# Antibody Fv variants against a lipocalin-like domain-containing protein from Lunatimonas

Target sequence: MLLFSVLVACGSDDTPAPTPTPQPKTPAEMIAKSWRVISVSKGGQPVNSTSFQIAFRSNNTYGFTTTEIPGFPSEGNWQHVSAGNIIRLDNGAVDLRVVGTITETSLVFEYTYPNYKMGDVVVRFTLGSP

Starting Fv, numbered sequentially along each chain: VH: EVQLVESGGGLVQPGGSLRLSCAASGYTLTDHDMNWVRQAPGKGLEWVGWINTGTGEGTYAADFKRRFTFSLDTSKSTAYLQMNSLRAEDTAVYYCAKENPKGLIYDDIFDVWGQGTLVTVSS VL: DIQLTQSPSSLSASVGDRVTITCSASQDISFALNWYQQKPGKAPKVLIYFANRLYSGVPSRFSGSGSGTDFTLTISSLQPEDFATYYCQQVKSSPVTFGQGTKVEIK

This is the structural model for those sequences.
Amino acid sequence: MLLFSVLVACGSDDTPAPTPTPQPKTPAEMIAKSWRVISVSKGGQPVNSTSFQIAFRSNNTYGFTTTEIPGFPSEGNWQHVSAGNIIRLDNGAVDLRVVGTITETSLVFEYTYPNYKMGDVVVRFTLGSP
Amino acid sequence: EVQLVESGGGLVQPGGSLRLSCAASGYTLTDHDMNWVRQAPGKGLEWVGWINTGTGEGTYAADFKRRFTFSLDTSKSTAYLQMNSLRAEDTAVYYCAKENPKGLIYDDIFDVWGQGTLVTVSS
Amino acid sequence: DIQLTQSPSSLSASVGDRVTITCSASQDISFALNWYQQKPGKAPKVLIYFANRLYSGVPSRFSGSGSGTDFTLTISSLQPEDFATYYCQQVKSSPVTFGQGTKVEIK
Repeated sequence: MLLFSVLVACGSDDTPAPTPTPQPKTPAEMIAKSWRVISVSKGGQPVNSTSFQIAFRSNNTYGFTTTEIPGFPSEGNWQHVSAGNIIRLDNGAVDLRVVGTITETSLVFEYTYPNYKMGDVVVRFTLGSP
Repeated sequence: EVQLVESGGGLVQPGGSLRLSCAASGYTLTDHDMNWVRQAPGKGLEWVGWINTGTGEGTYAADFKRRFTFSLDTSKSTAYLQMNSLRAEDTAVYYCAKENPKGLIYDDIFDVWGQGTLVTVSS
Repeated sequence: DIQLTQSPSSLSASVGDRVTITCSASQDISFALNWYQQKPGKAPKVLIYFANRLYSGVPSRFSGSGSGTDFTLTISSLQPEDFATYYCQQVKSSPVTFGQGTKVEIK
């Protein structure tokens, strides 16, 4: 429950005592959950993601279940890098680019791998609250 | 059973032309892109290029771009490699190789190859 | 164009030996490297794709590792059917290129 208060420094008026405001969560704290996979696309085309699992844990480990995404990892360590809005896996072995704003209920990120026919292929994960 | 069979190789003089065929069976030709790879006797593998089997558009390594042309006859489940202005250094076994399925799956694997057809360019 | 350099160009080994073959790329290719086996008079067969994934039906004694510019194919215990030439292939960018090959022979 978020409580909001205003501290007024004018003398002896009847201003209520300030109510503590909870600290907003950091991006890392918002990322750290098991996400519901809404959709996955590869090069703009839908991918069957019904078996996919995407979890980031507060101890900075991750666990992913996916199929047929080249180089996409399954387990390791993660951190959020504010510059560029990146989820960095395994000390930079794989960087996921966050798209838009991270919220308690929404995370969108992209994984990119090279392809000789079309150049880089972008895999977009659209995630929602459990 | 998925199978690719190359044919049309043989002896040709320098400056000559030859058309190779790659007959595909056991799968739908337009569902899998196709690559051509050659191997000179005693040498390694050299990529010639690939054809988009849906559109018919070919992409060629620079050395072949003006001399070699890919085409398809989907009604015969067959791809073709037209080779013109042949040189002695074009002497090689020529392979066609299909990729794994197009679309949502990683498709950069040359998963089935034909047995090859030999082209010999000699006076 | 991306050059791939394999090492060694050839080696002699006995059945049961551990064999290691390296492939070095002239520029970063991420994980976009495949490995093929070719026996004399035969077409190549895929062993490993995307650096470290075992293709369906390939024996588990084969493994791949590496990323970026340096890659390794390992055969943990060489079998008689493994005497062949091995090629790495990059699929990062056009033109697709192969290493020059590594011939594995009976000692």

All structures and binding outcomes here are computed, and none has been measured.

## 1. VH Y106L

Y106L, in CDR-H3, is computed to be favorable and becomes the incumbent. The tyrosine lies against target Pro70, whereas the leucine rests on Glu68. VH Asp107 gains a salt bridge to target Lys42, and VL Tyr49 a hydrogen bond to Glu68, although VH Ile105 loses Glu68. The smaller side chain may let the loop settle differently.

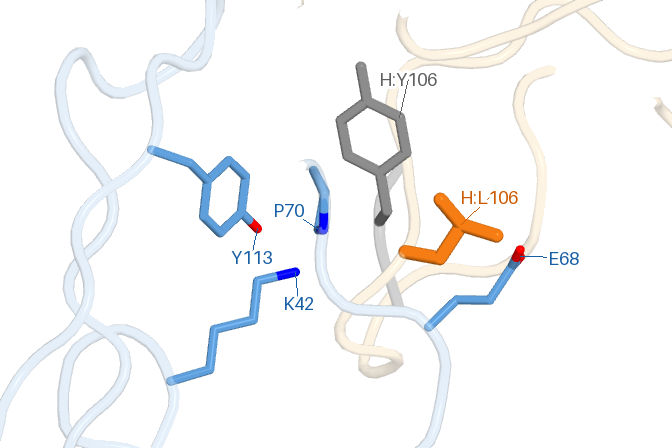
VH Y106L with target Lys42, Glu68, Pro70 and Tyr113; in close-ups the old side chain is gray, the new one orange and the target blue. These views use one predicted model apiece and draw its polar contacts as dashes; a bond that most other predictions lack is treated as absent in the text.

## 2. VL V96P

The predicted effect of V96P, in CDR-L3, is neutral. Proline packs against target Tyr116 as valine does. VH Trp47 and Trp50 lose that ring while VH Phe110 gains it, perhaps an even exchange. Valine stays.

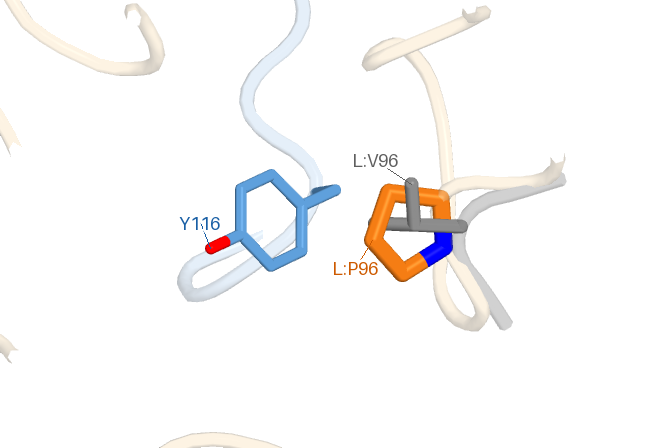
VL V96P beside target Tyr116.

## 3. VH I105A

I105A, in CDR-H3, leaves predicted binding about the same and is not adopted. Alanine keeps the backbone hydrogen bond to target Lys42 but gives up the one to Tyr113, along with packing on Val47 and Ile69. The contacts do not explain why this costs so little.

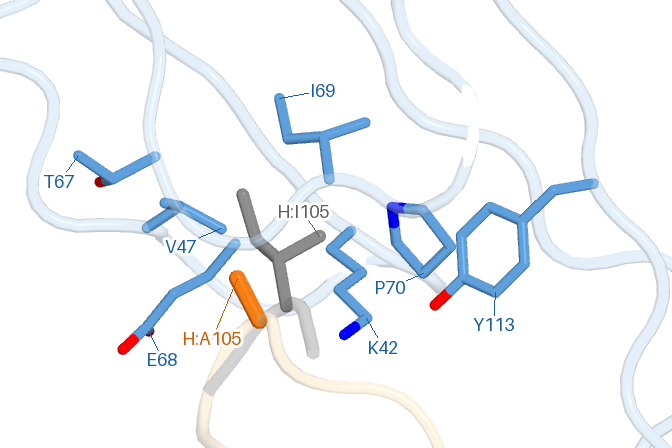
VH I105A with target Lys42, Val47, Ile69 and Tyr113.

## 4. VH D108L

D108L, also in CDR-H3, is computed to be neutral. Aspartate hydrogen-bonds to target Asn115 and touches Tyr116; leucine packs against both. Added nonpolar contact may offset the lost polar bonds, which include those from VL Arg53 to target Glu68 and Ile69. The incumbent stands.

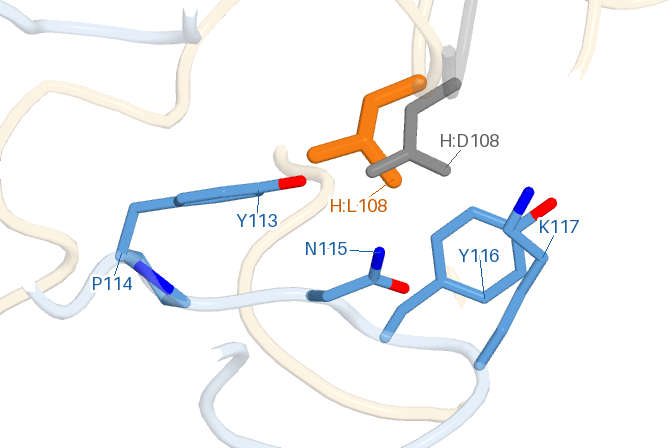
VH D108L near target Asn115 and Tyr116.

## 5. VL K92M

With K92M in CDR-L3, the variant is a poorer predicted binder and is set aside. Methionine preserves lysine's packing on target Pro114 and adds backbone hydrogen bonds with Asn115 and Tyr116. These gains do not account for the decline, though losing the positive charge might matter.

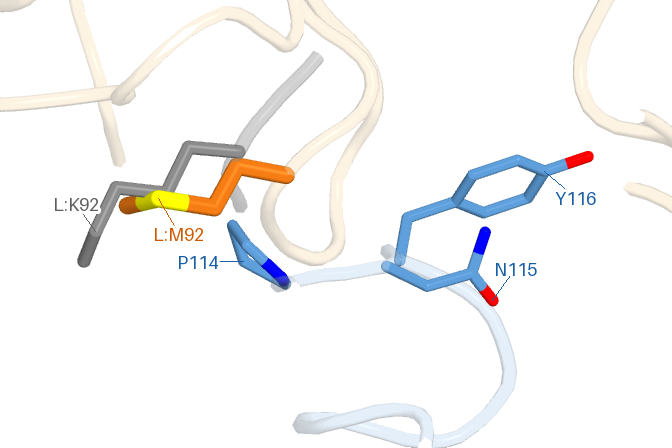
VL K92M with target Pro114, Asn115 and Tyr116.

## 6. VL F31L

For F31L, in CDR-L1, the predicted effect is negative. Phenylalanine spans target Pro70, Gly71, Tyr113 and Pro114, whereas leucine only grazes Gly71. VL Arg53 also loses its bond to the target's Ile69 backbone. A broad aromatic ring seems better able to cover this surface, and it is retained.

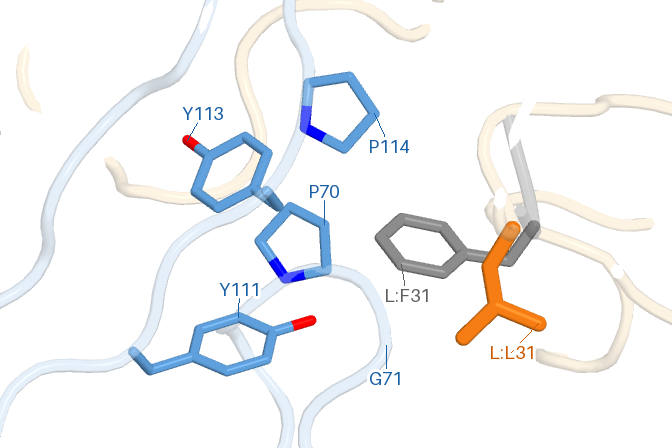
VL F31L with target Pro70, Gly71, Tyr113 and Pro114.

## 7. VH N100R

N100R, in CDR-H3, yields a better predicted binder and joins Y106L in the incumbent. Asparagine makes no lasting contact, but the longer, positive arginine forms a salt bridge with target Glu68. VH Ile105 and Leu106 also make new contacts with that glutamate. Charge pairing plausibly anchors the loop, outweighing the loss of VL Phe31 packing on target Tyr113 and Pro114.

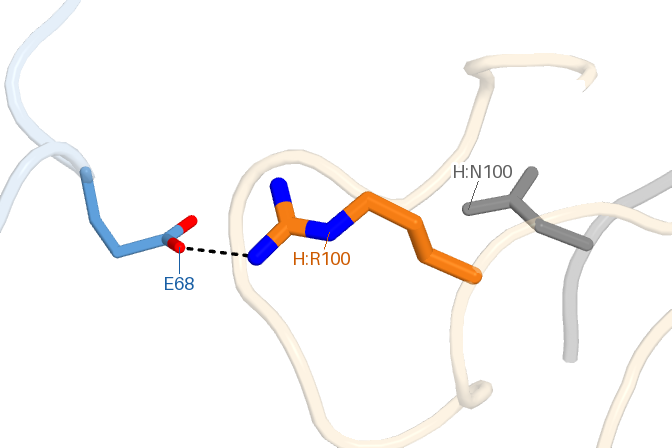
VH N100R beside target Glu68.

## 8. VH H32S

H32S, in CDR-H1, is computed to make little difference. Neither histidine nor serine contacts the target consistently, which probably explains the tolerance. Histidine remains.

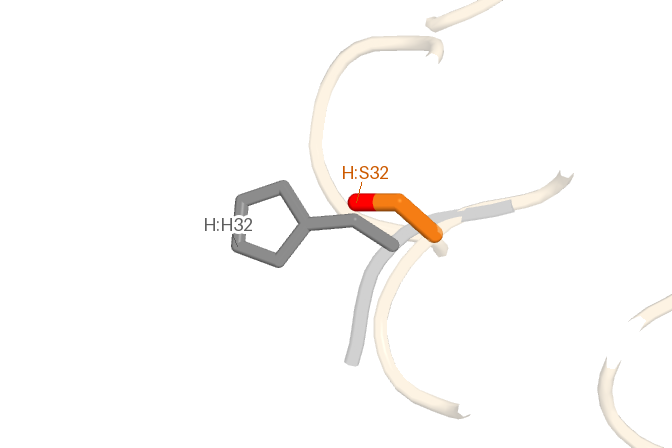
VH H32S, with no target residue close enough to draw.

## 9. VH L104F

The CDR-H3 mutation L104F has a neutral predicted effect and is not kept. Both residues hydrogen-bond to target Lys42 through the backbone, an interaction that a larger hydrophobic side chain need not alter.

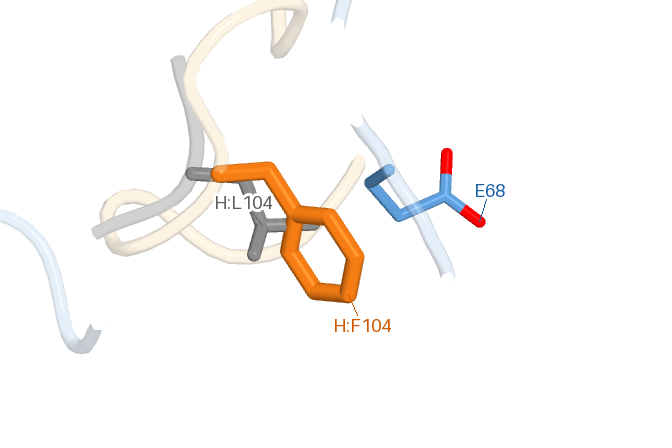
VH L104F with target Glu68.

## 10. VL S93T

Predicted binding is essentially unchanged by S93T in CDR-L3. Serine and threonine alike only brush target Tyr116, so the extra methyl group apparently finds little to do. Serine stays.

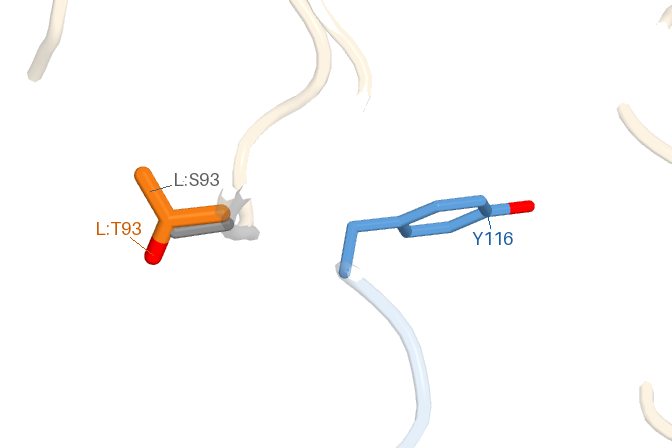
VL S93T near target Tyr116.

## 11. VH G103N

The predicted effect of G103N, in CDR-H3, is positive, and the mutation is carried forward. Glycine scarcely reaches target Val47, whereas asparagine forms a backbone-to-backbone hydrogen bond with Asn48. VH Lys102 gains a backbone bond to target Lys42, and VH Ile105 reaches Phe125. Because the new bonds use the main chain, replacing flexible glycine may help chiefly by shaping the loop.

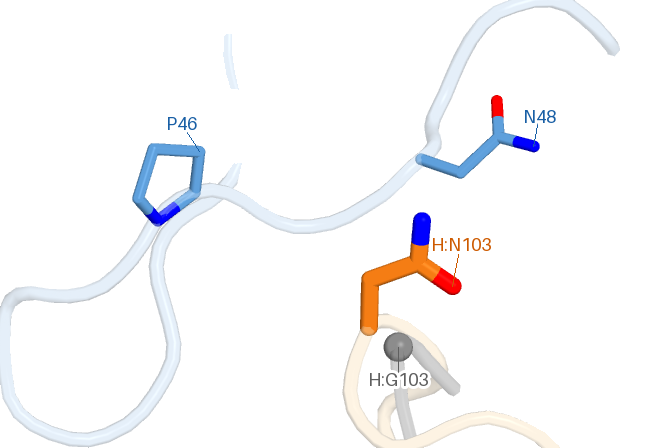
VH G103N with target Pro46 and Asn48.

## 12. VL N52K

N52K, in CDR-L2, is neither a better nor a poorer predicted binder. Asparagine's marginal contact with target Gly71 disappears, as does the bond from VL Arg53 to the target's Phe72 backbone. Lysine finds no steady partner, suggesting a peripheral position, and the incumbent is unchanged.

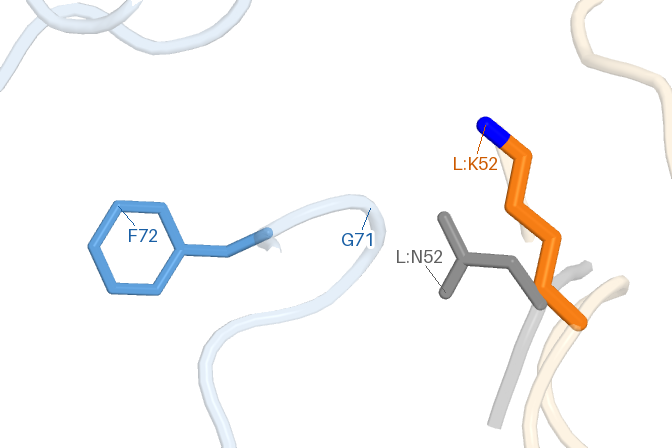
VL N52K near target Gly71 and Phe72.

## 13. VL V96A

V96A, in CDR-L3, is computed to be neutral and is not adopted. Alanine still packs against target Tyr116, although VL Phe31 loses target Pro70. Together with the proline variant, this suggests that several compact nonpolar residues serve equally here.

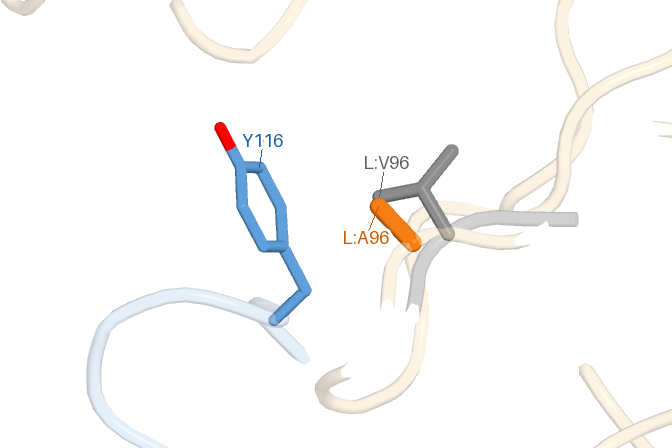
VL V96A beside target Tyr116.

## 14. VH N103D

N103D, in CDR-H3, has no appreciable predicted effect. Aspartate preserves the backbone bond with target Asn48 and also packs against it. This tolerance of a charge is consistent with a main-chain role for the position. Asparagine is kept.

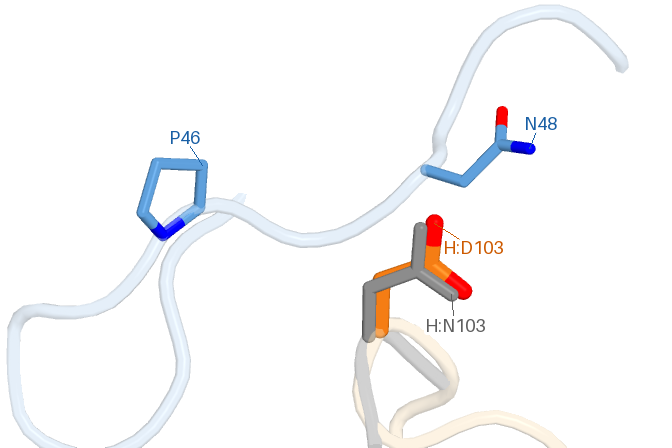
VH N103D with target Pro46 and Asn48.

## 15. VH D107F

D107F, in CDR-H3, is computed to be unfavorable and is rejected. Aspartate forms salt bridges with target Lys42 and Lys117. Phenylalanine packs against both lysines and Met118 but cannot balance their charge, the likely reason for the decline. VH Ile105 also loses target Phe125.

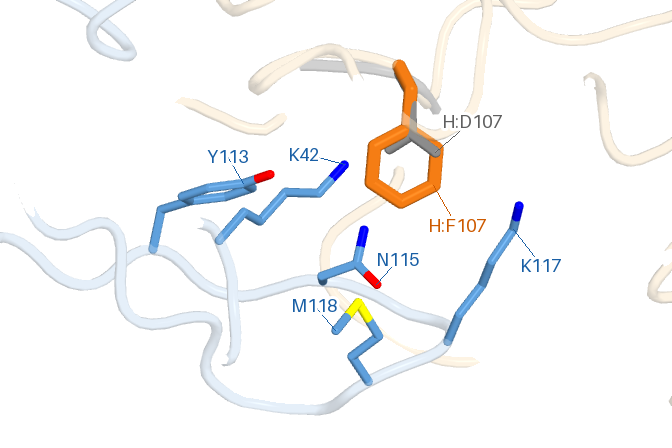
VH D107F with target Lys42, Lys117 and Met118.

## 16. VL Y49R

The framework mutation Y49R gives a poorer predicted binder, so tyrosine stays. Tyrosine makes only glancing contact with target Thr67 and Glu68, whereas arginine hydrogen-bonds to the former and forms a salt bridge with the latter. These contacts leave the outcome unexplained; one possibility is crowding of positive charge, since VH Arg100 already pairs with Glu68.

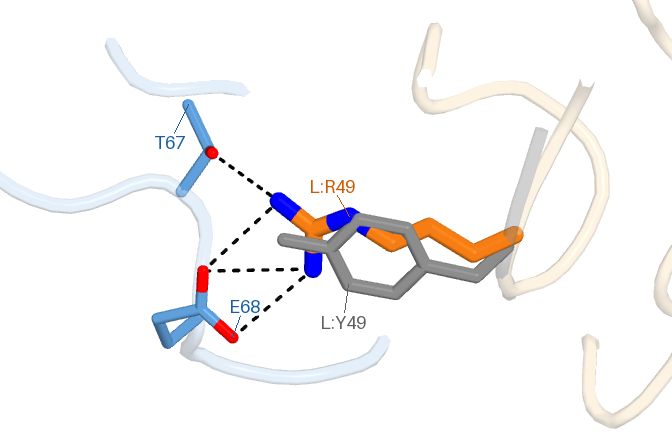
VL Y49R with target Thr67 and Glu68.

## What the predictions favor

The best design comes from variant 11 and carries VH Y106L, N100R and G103N. It is a far better predicted binder than the starting Fv, although its modelled interface is only moderately confident.

Final sequence: VH: EVQLVESGGGLVQPGGSLRLSCAASGYTLTDHDMNWVRQAPGKGLEWVGWINTGTGEGTYAADFKRRFTFSLDTSKSTAYLQMNSLRAEDTAVYYCAKERPKNLILDDIFDVWGQGTLVTVSS VL: DIQLTQSPSSLSASVGDRVTITCSASQDISFALNWYQQKPGKAPKVLIYFANRLYSGVPSRFSGSGSGTDFTLTISSLQPEDFATYYCQQVKSSPVTFGQGTKVEIK

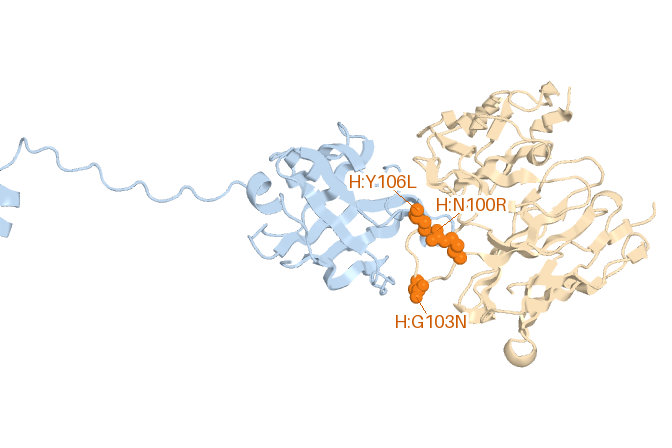
The final complex, with the target pale blue, the binder pale orange and side chains that differ from the start as orange spheres.

The predictions favor a CDR-H3 that matches the target's charges, with an acidic residue at VH 107 for target Lys42 and Lys117, and arginine at VH 100 for Glu68. VH Asp33 and Glu99 also pair with Lys117, though neither is varied here. Leucine is preferred to tyrosine at VH 106, and asparagine or aspartate at VH 103 supports backbone pairing with target Asn48.

Target Tyr116 is enclosed by VH Trp47 and Trp50 and VL Val91 and Val96, with hydrogen bonds from VH Asn35 and Glu99. A compact nonpolar residue suffices at VL 96, while the surface at target Pro70 and Gly71 appears to suit an aromatic at VL 31. VH 32, 104, 105 and 108 and VL 52 and 93 tolerate the substitutions tried.

The changes to avoid are replacing VH Asp107 with a hydrophobic ring, shrinking VL Phe31 to leucine, and introducing methionine at VL 92 or arginine at VL 49. The last two show that added contacts alone do not ensure better predicted binding.